# Nanobody variants against an AsnC family transcriptional regulator

The target is a transcriptional regulator of the AsnC family. The nanobody's site on it covers the end of one helix, the loop that follows, and a neighbouring helical stretch.

Target sequence: MITAFVLIQTSRESTAETAEAVAEIPGVAEVYSVTGEWDLVAILRFKDFEQLDDIVTLGLRKLRGIERTQTLLAFRAYSRKLLEQGFNIGGEGL

Starting nanobody (VHH): QLQLVETGGGLVKPGGSLRLSCVVSGFTVGIFNMAWVRQAPGKELEWVSDIHPLDGSIYYADSVKGRFTISTDNAKNTLYLQMSSLKPEDTAVYYCARRSNVRPGLFLYWGQGTQVTVSS

The two are predicted to dock like this:
């Protein structure tokens, strides 16, 4: 799984409705309302760049409430779980 | 503003075939998880098939597996159900629906349905 963060600026009156619509797009794992310059941050999880392009182009860009976005691809995760395990060989599973 | 319109139903003899269409407006078929659901007279809703375009997964109920094929045409924003080897027990109103990503098991939007009748 690959992770991306999409920073979203919404139209002033539509932030909550836009957040709910974004969360319904497959490949969007979480959506947060945030402080600062941006209104929302979406966390995307997908298998390849083609899926990312589909989420952005066919999902996000079709929403009326989105004024602009910036996508940040994650190269590497640093977490206590990953650092402690060393070799955790396995697919998605639980 | 969101609209799903099923067509292609009708009367068909046992063993026959039909193709149902669901034309969608207001969202993109090619990314959202879509389903076919049916309701036979006097019975509860029965899930038929799912298509998950983003990861390419396709699922069928055991009662239709091998006889029905779900697909999409992204250029036409249309969901299809190809039905073959139809049986009298396939008689139902068929609905297309968009699944929720957030609430599993919830169907957010529905069409009005199209009647399929399989009889001699």
């Amino acid at each position: 799984m690959i992770t991306a963060f999409v920073l979203i600026q919404t139209s002033r009156e539509s932030t909550a409705e836009t957040a709910e619509a974004v969360a319904e797009i497959p490949g969007v794992a979480e959506v947060y309302s945030v402080t600062g310059e941006w209104d929302l941050v979406a966390i995307l999880r997908f298998k390849d760049f083609e899926q990312l392009d589909d989420i952005v182009t066919l999902g996000l860009r079709k929403l009326r409430g989105i004024e602009r976005t910036q996508t940040l691809l994650a190269f590497r995760a640093y977490s206590r779980k990953l650092l402690e395990q060393g070799f955790n060989i396995g697919g998605e599973g639980l | 503003q969101l609209q799903l319109v099923e067509t292609g139903g009708g009367l068909v003899k046992p063993g026959g075939s039909l193709r149902l269409s669901c034309v969608v407006s207001g969202f993109t078929v090619g990314i959202f998880n879509m389903a076919w659901v049916r309701q036979a007279p006097g019975k509860e809703l029965e899930w038929v098939s799912d298509i998950h375009p983003l990861d390419g997964s396709i699922y069928y109920a055991d009662s239709v597996k091998g006889r029905f094929t779900i697909s999409t045409d992204n250029a036409k924003n249309t969901l299809y159900l190809q039905m073959s080897s139809l049986k009298p027990e396939d008689t139902a109103v068929y609905y297309c629906a968009r699944r929720s990503n957030v609430r599993p098991g919830l169907f957010l939007y529905w069409g009005q349905g199209t009647q399929v009748t399989v009889s001699s």

All structures and binding outcomes here are computed, with nothing measured. Numbering is sequential along each chain and follows no antibody scheme.

Initially, CDR1 lies across the target's I25, P26, D54, I55 and L58, CDR2 meets P26, Q51 and I55, and CDR3 gathers around E24 and the nearby backbone. Each variant is compared with the working design, the best one so far. Mutations always refer to the binder.

## The contacts around target E24 and P26

The model suggests that L54N/S100H/V102H leaves affinity far lower than before. Binder L54 normally rests against target P26, Q51 and I55, while S100 hydrogen-bonds to target E24 and V102 touches A23 and E24. A polar asparagine and two bulky histidines may fit these places poorly, but the variant has no reliable pose to inspect.

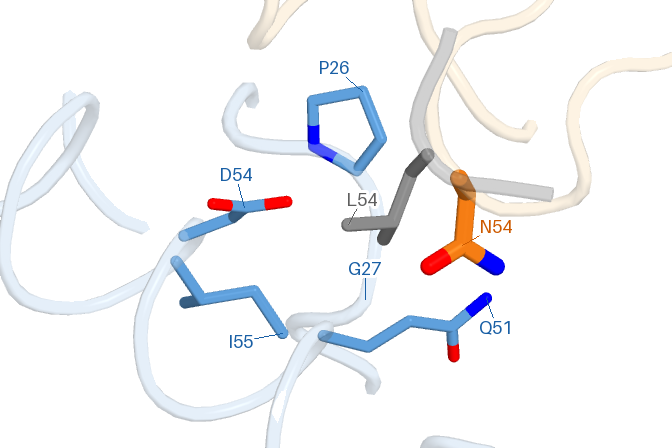
L54N overlaid on the working design's pose, with the old side chain gray, the new one orange, and target residues including P26, Q51 and I55 blue. Only one of the repeated predictions is pictured each time, with dashes for its possible hydrogen bonds; the text goes by what most predictions agree on, which may be fewer bonds.

With I31Y/F32I/S100N applied, predicted binding is sharply reduced. In the working design, I31 sits among target I25, D54, I55 and L58, and F32 covers target I25 and P26. Reshaping both while changing the serine that bonds to target E24 leaves no credible placement.

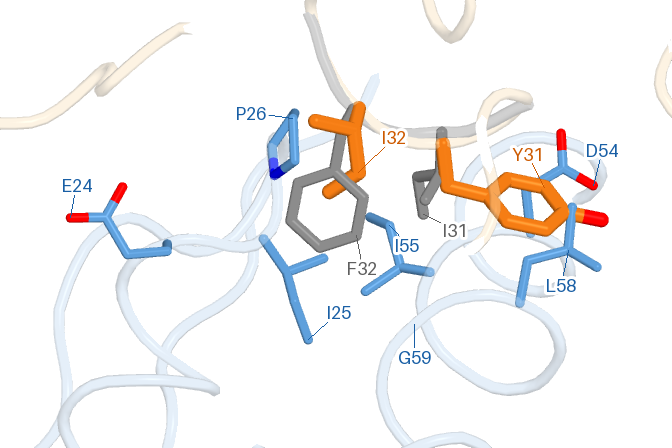
I31Y and F32I overlaid near target I25, P26, I55 and L58.

For T28L/L54I/N101I, the computed verdict is a large loss. Binder T28 hydrogen-bonds to the backbone of target L58, and N101 to that of target A23, I25 and V28. Hydrocarbon side chains cannot make those bonds, which may be why the model cannot place this variant with confidence.

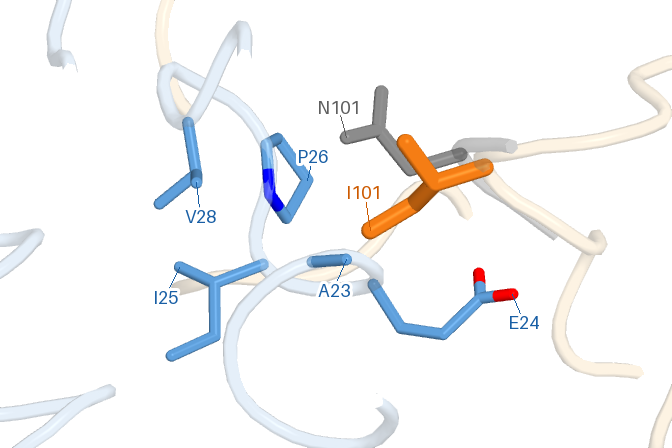
N101I overlaid near target A23, I25 and V28.

With N33W/V102Y/L108A in place, modelled engagement is far worse than for the working design. Binder N33 only grazes target P26, while V102 and L108 both lean on target E24. Two large rings could crowd the site and alanine could withdraw support, though the pose is too uncertain to tell.

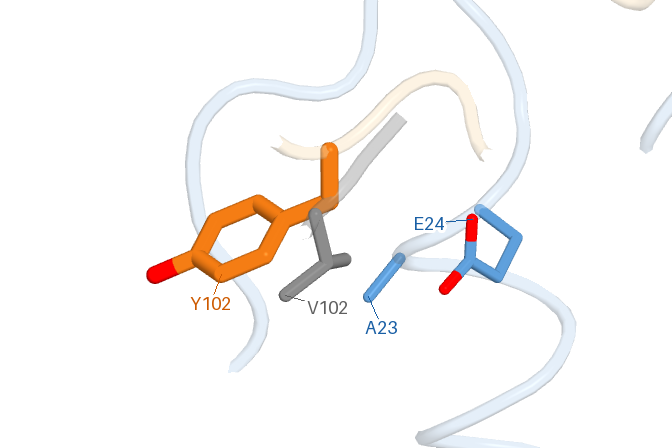
V102Y overlaid near target A23 and E24.

Following L54D/D55E/L108I, the nanobody is expected to bind much less tightly, and no dependable complex emerges. Binder D55 merely brushes target Q51, and position 108 stays hydrophobic. My suspicion falls on L54D, which puts a charge where leucine covers target P26 and I55.

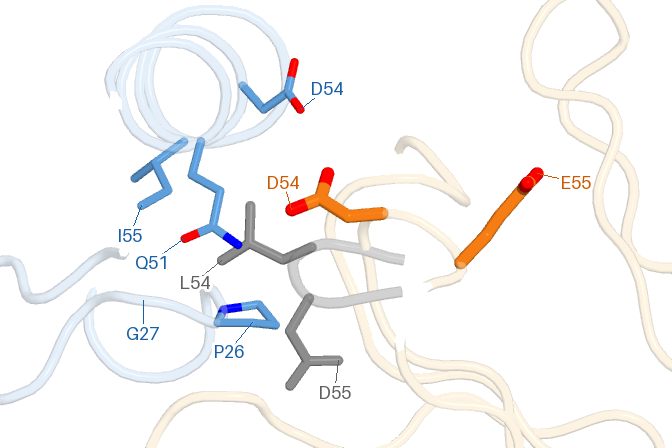
L54D and D55E overlaid near target P26, Q51 and I55.

The model puts affinity far lower with F32T/L54Q/L108N. Each CDR trades a hydrophobic contact residue for a polar one, two of them beside target P26 and one beside E24. Lost nonpolar packing is a plausible cause, but no convincing pose is available to check it.

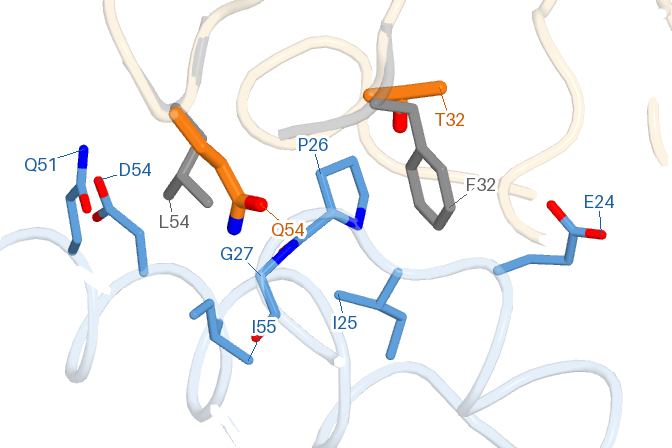
L54Q and F32T overlaid near target I25, P26 and Q51.

With L54N/S100E/N101R applied, computed binding drops steeply and the placement becomes unreliable. Glutamate would bring a negative charge up to target E24, where serine offers a hydrogen bond. Arginine can donate hydrogen bonds, but is probably too long for the niche that binder N101 occupies.

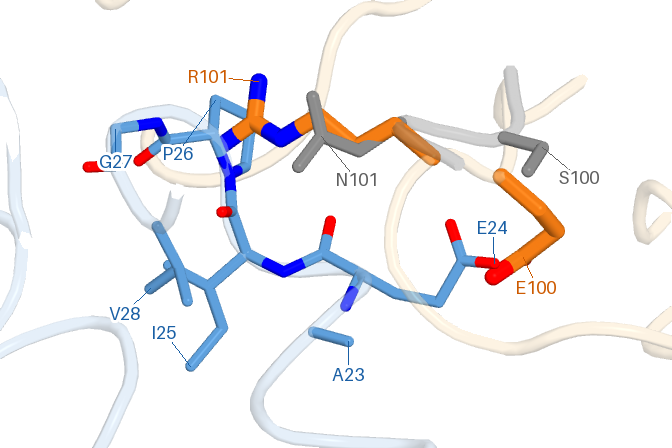
N101R and S100E overlaid near target A23, E24, I25 and V28.

L54N/S100K/V102T comes out as a large predicted loss. Lysine might look like a natural partner for target E24, but it reaches much farther than serine, and the other mutations make two hydrophobic contacts more polar. Without a trustworthy pose, there is no evidence of a salt bridge.

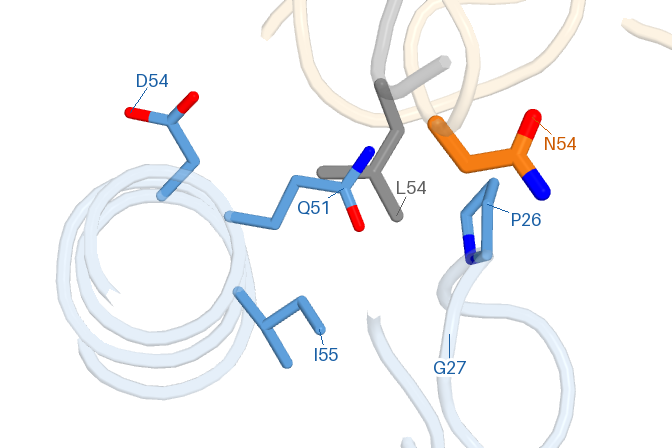
L54N overlaid near target P26, Q51 and I55.

## CDR3 and the target's loop backbone

With N101D alone in place, the target is predicted to be engaged far worse, with no settled pose. Aspartate nearly matches asparagine in shape but lacks the amide NH2. The likely lesson is that the backbone carbonyls around target A23, I25 and V28 need a hydrogen-bond donor and disfavor a negative charge.

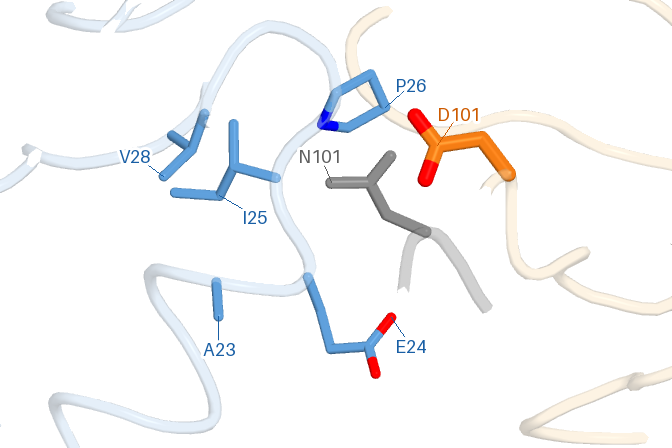
N101D overlaid near target A23, I25 and V28.

Following N101L, binding is expected to be much weaker, and the pose is again uncertain. Leucine is uncharged and roughly the same size as asparagine, yet its side chain cannot bond to the target backbone. This suggests that position 101 needs hydrogen bonding, beyond simply avoiding a negative charge.

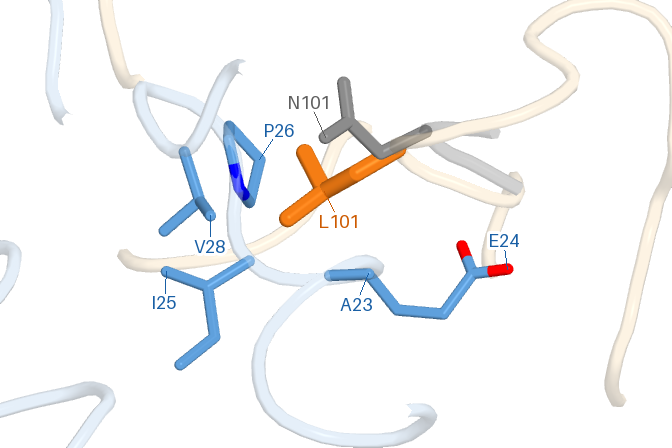
N101L overlaid near target A23, E24, I25 and V28.

The model suggests much lower affinity for L54I/N101D/V102L and finds no firm placement. Positions 54 and 102 stay hydrophobic, but these conservative swaps do not rescue N101D, which is already damaging by itself.

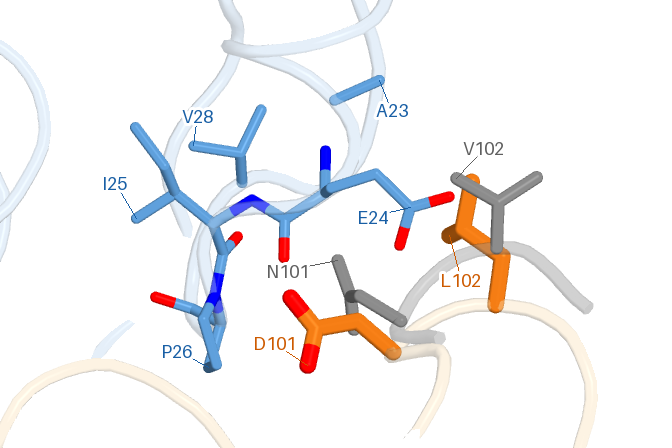
N101D and V102L overlaid near target A23, E24 and V28.

## CDR1 and CDR2 along the helical stretch

With L54Y/S100G/L108V applied, predicted binding is greatly reduced. Tyrosine may be too large for leucine's place against target P26, Q51 and I55. Beside target E24, glycine removes a hydroxyl and valine shortens a packing side chain. The uncertain structure cannot separate these effects.

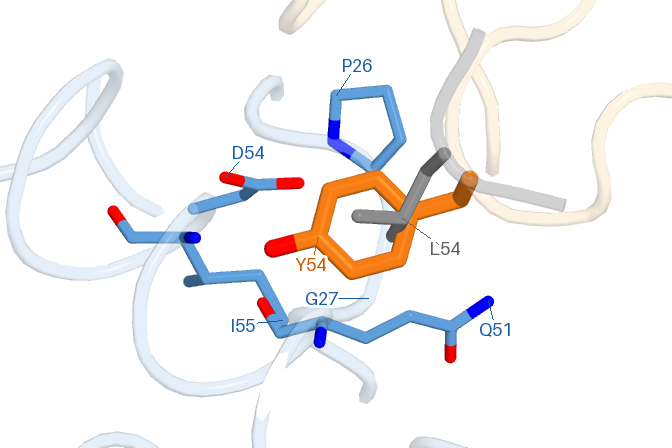
L54Y overlaid near target P26, Q51 and I55.

For T28I/I31Y/L54M, the computed verdict is a heavy loss, without a well-defined complex. Isoleucine removes the hydroxyl that bonds to the backbone of target L58, and tyrosine may overfill the space beside target I55 and L58. Both variants containing I31Y fare badly, though neither isolates it.

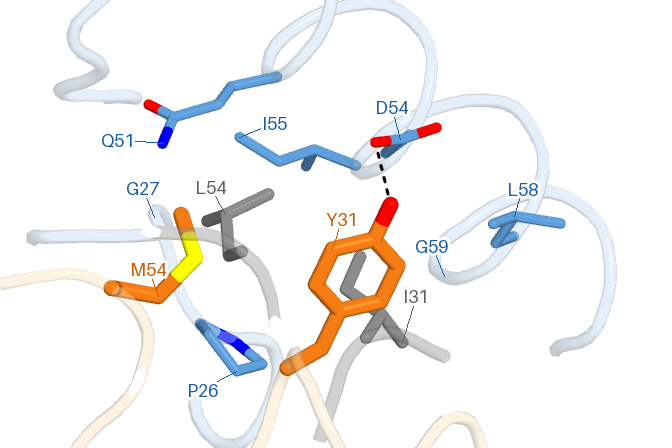
I31Y and L54M near target P26, Q51, I55 and L58.

With G30R in place, the target is engaged far better in the model. Glycine at this CDR1 position makes no consistent contact, whereas arginine forms salt bridges with target E50 and D54 and lies against D54 and L58. Pairing with that acidic patch apparently outweighs two losses: the bond from binder T28 to the target L58 backbone, and the contact of binder I31 with target I55. G30R is carried forward into the working design.

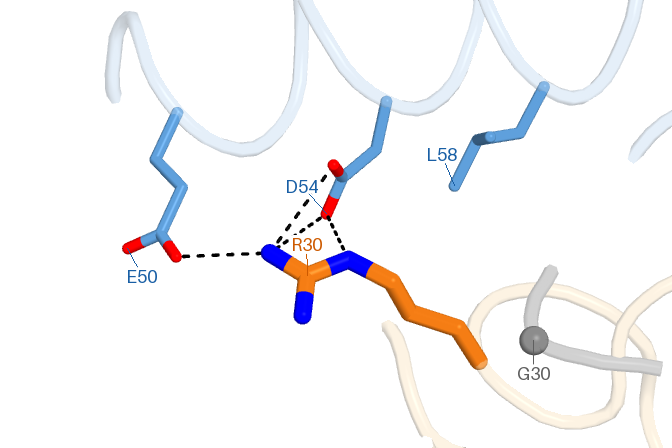
G30R with target E50, D54 and L58.

## CDR3 and the rim of the site

Following S100V, the nanobody is expected to bind far less tightly than the G30R design. Valine cannot replace serine's hydrogen bond to target E24, and its branched side chain may crowd the carboxylate. Even with binder R30 present, this one mutation leaves the model unsure of the pose.

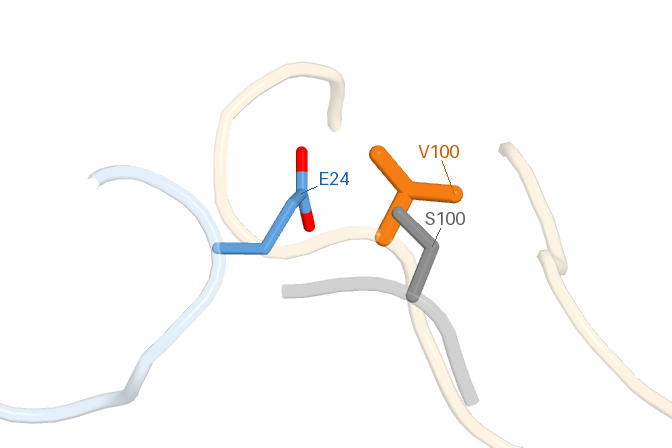
S100V with target E24.

The model suggests that T28S/D55E/N101H leaves affinity higher than before. Binder S28 still touches target L58, and E55 makes a backbone hydrogen bond with target K47, which the aspartate hardly reaches. Binder H101 gives up the bonds to the target A23 and I25 backbone, keeps those with E24 and V28, and extends its packing to P26.

Histidine can donate a hydrogen bond while offering a flat ring, which may explain why it is accepted where aspartate and leucine are not. No single mutation can take the credit, and all three join G30R in the working design.

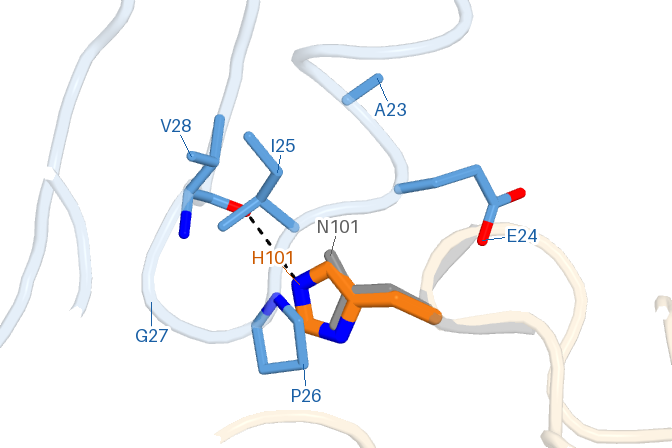
N101H with target E24, I25, P26 and V28.

With E55Q/R98E/S100V applied, computed binding is severely reduced and no reliable pose remains. S100V again removes the bond to target E24 and could suffice to explain this. R98E adds a negative charge at the fringe of that same glutamate, while the effect of E55Q near target K47 is unknown.

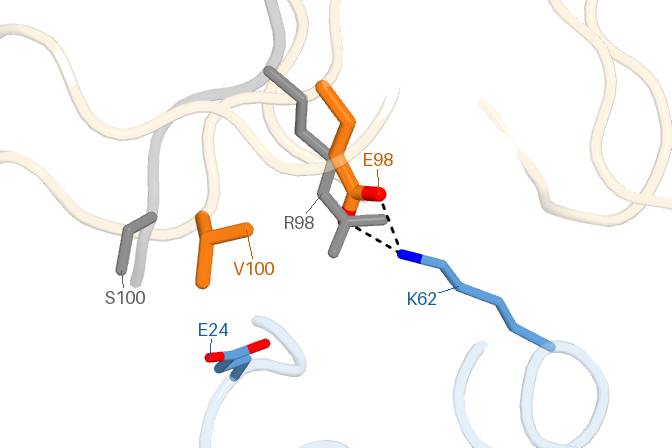
S100V and R98E with target E24 and K62.

## Hydrophobic side chains in CDR1 and CDR3

S28N/I31L/F32L gives a large predicted loss. Binder N28 still meets target L58 and L31 adds a contact with target I55, but L32 loses the phenylalanine's hold on target I25 and P26. Elsewhere, binder R30 stops packing against target D54 and L58, and E55 loses its bond to target K47. Binder F27 picks up target I25, G59 and K62, suggesting a CDR1 rearrangement that fails to compensate.

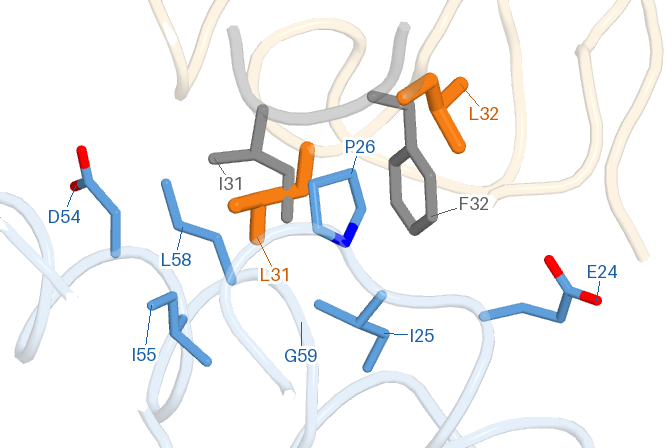
I31L and F32L with target I25, P26, I55 and L58.

With L108F in place, modelled engagement is worse than for the working design, so leucine stays. Both side chains rest against target E24, and the contacts do not explain the difference.

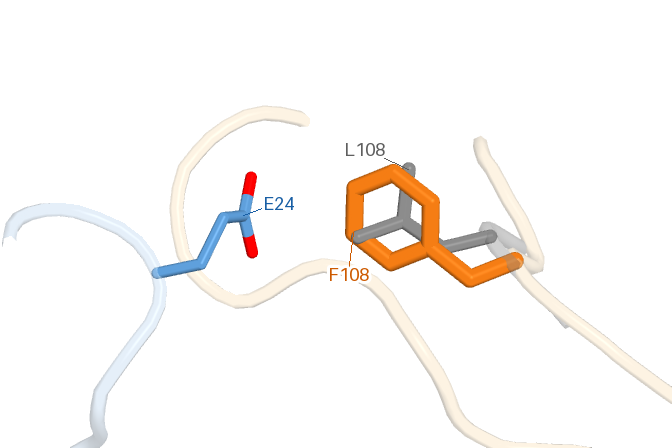
L108F with target E24.

## The whole interface

The best design overall is T28S/G30R/D55E/N101H, which is predicted to bind far better than the start and has a confidently modelled interface.

Final sequence: QLQLVETGGGLVKPGGSLRLSCVVSGFSVRIFNMAWVRQAPGKELEWVSDIHPLEGSIYYADSVKGRFTISTDNAKNTLYLQMSSLKPEDTAVYYCARRSHVRPGLFLYWGQGTQVTVSS

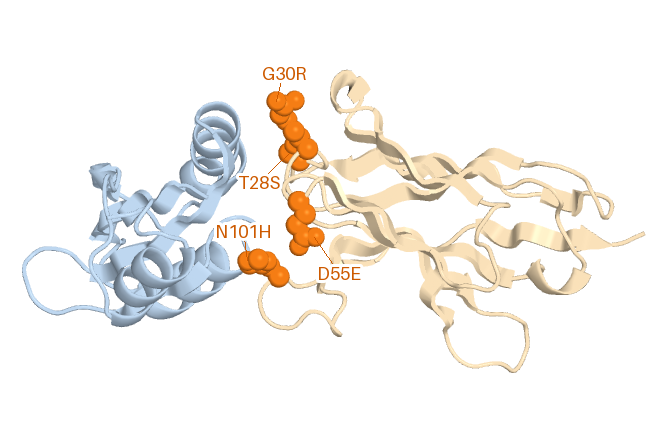
The final complex, with the target pale blue, the binder pale orange, and side chains that differ from the start as orange spheres.

The predictions favor arginine at binder position 30, facing target E50 and D54, the only gain traced to a single mutation. In CDR3 they favor a small hydroxyl at 100 for target E24, and a compact hydrogen-bond donor, histidine or asparagine, at 101 for the loop backbone.

Around these polar contacts, they favor keeping the binder's hydrophobic set: I31 against target D54 and L58, F32 and L54 around target P26, and V102 and L108 beside target E24. Most of that evidence comes from combined mutations, as does the support for binder S28 and E55 at the rim.

The clearest things to avoid are valine at 100, aspartate or leucine at 101 and, less severely, phenylalanine at 108. More tentatively, the predictions also disfavor polar or much bulkier replacements at the hydrophobic contacts.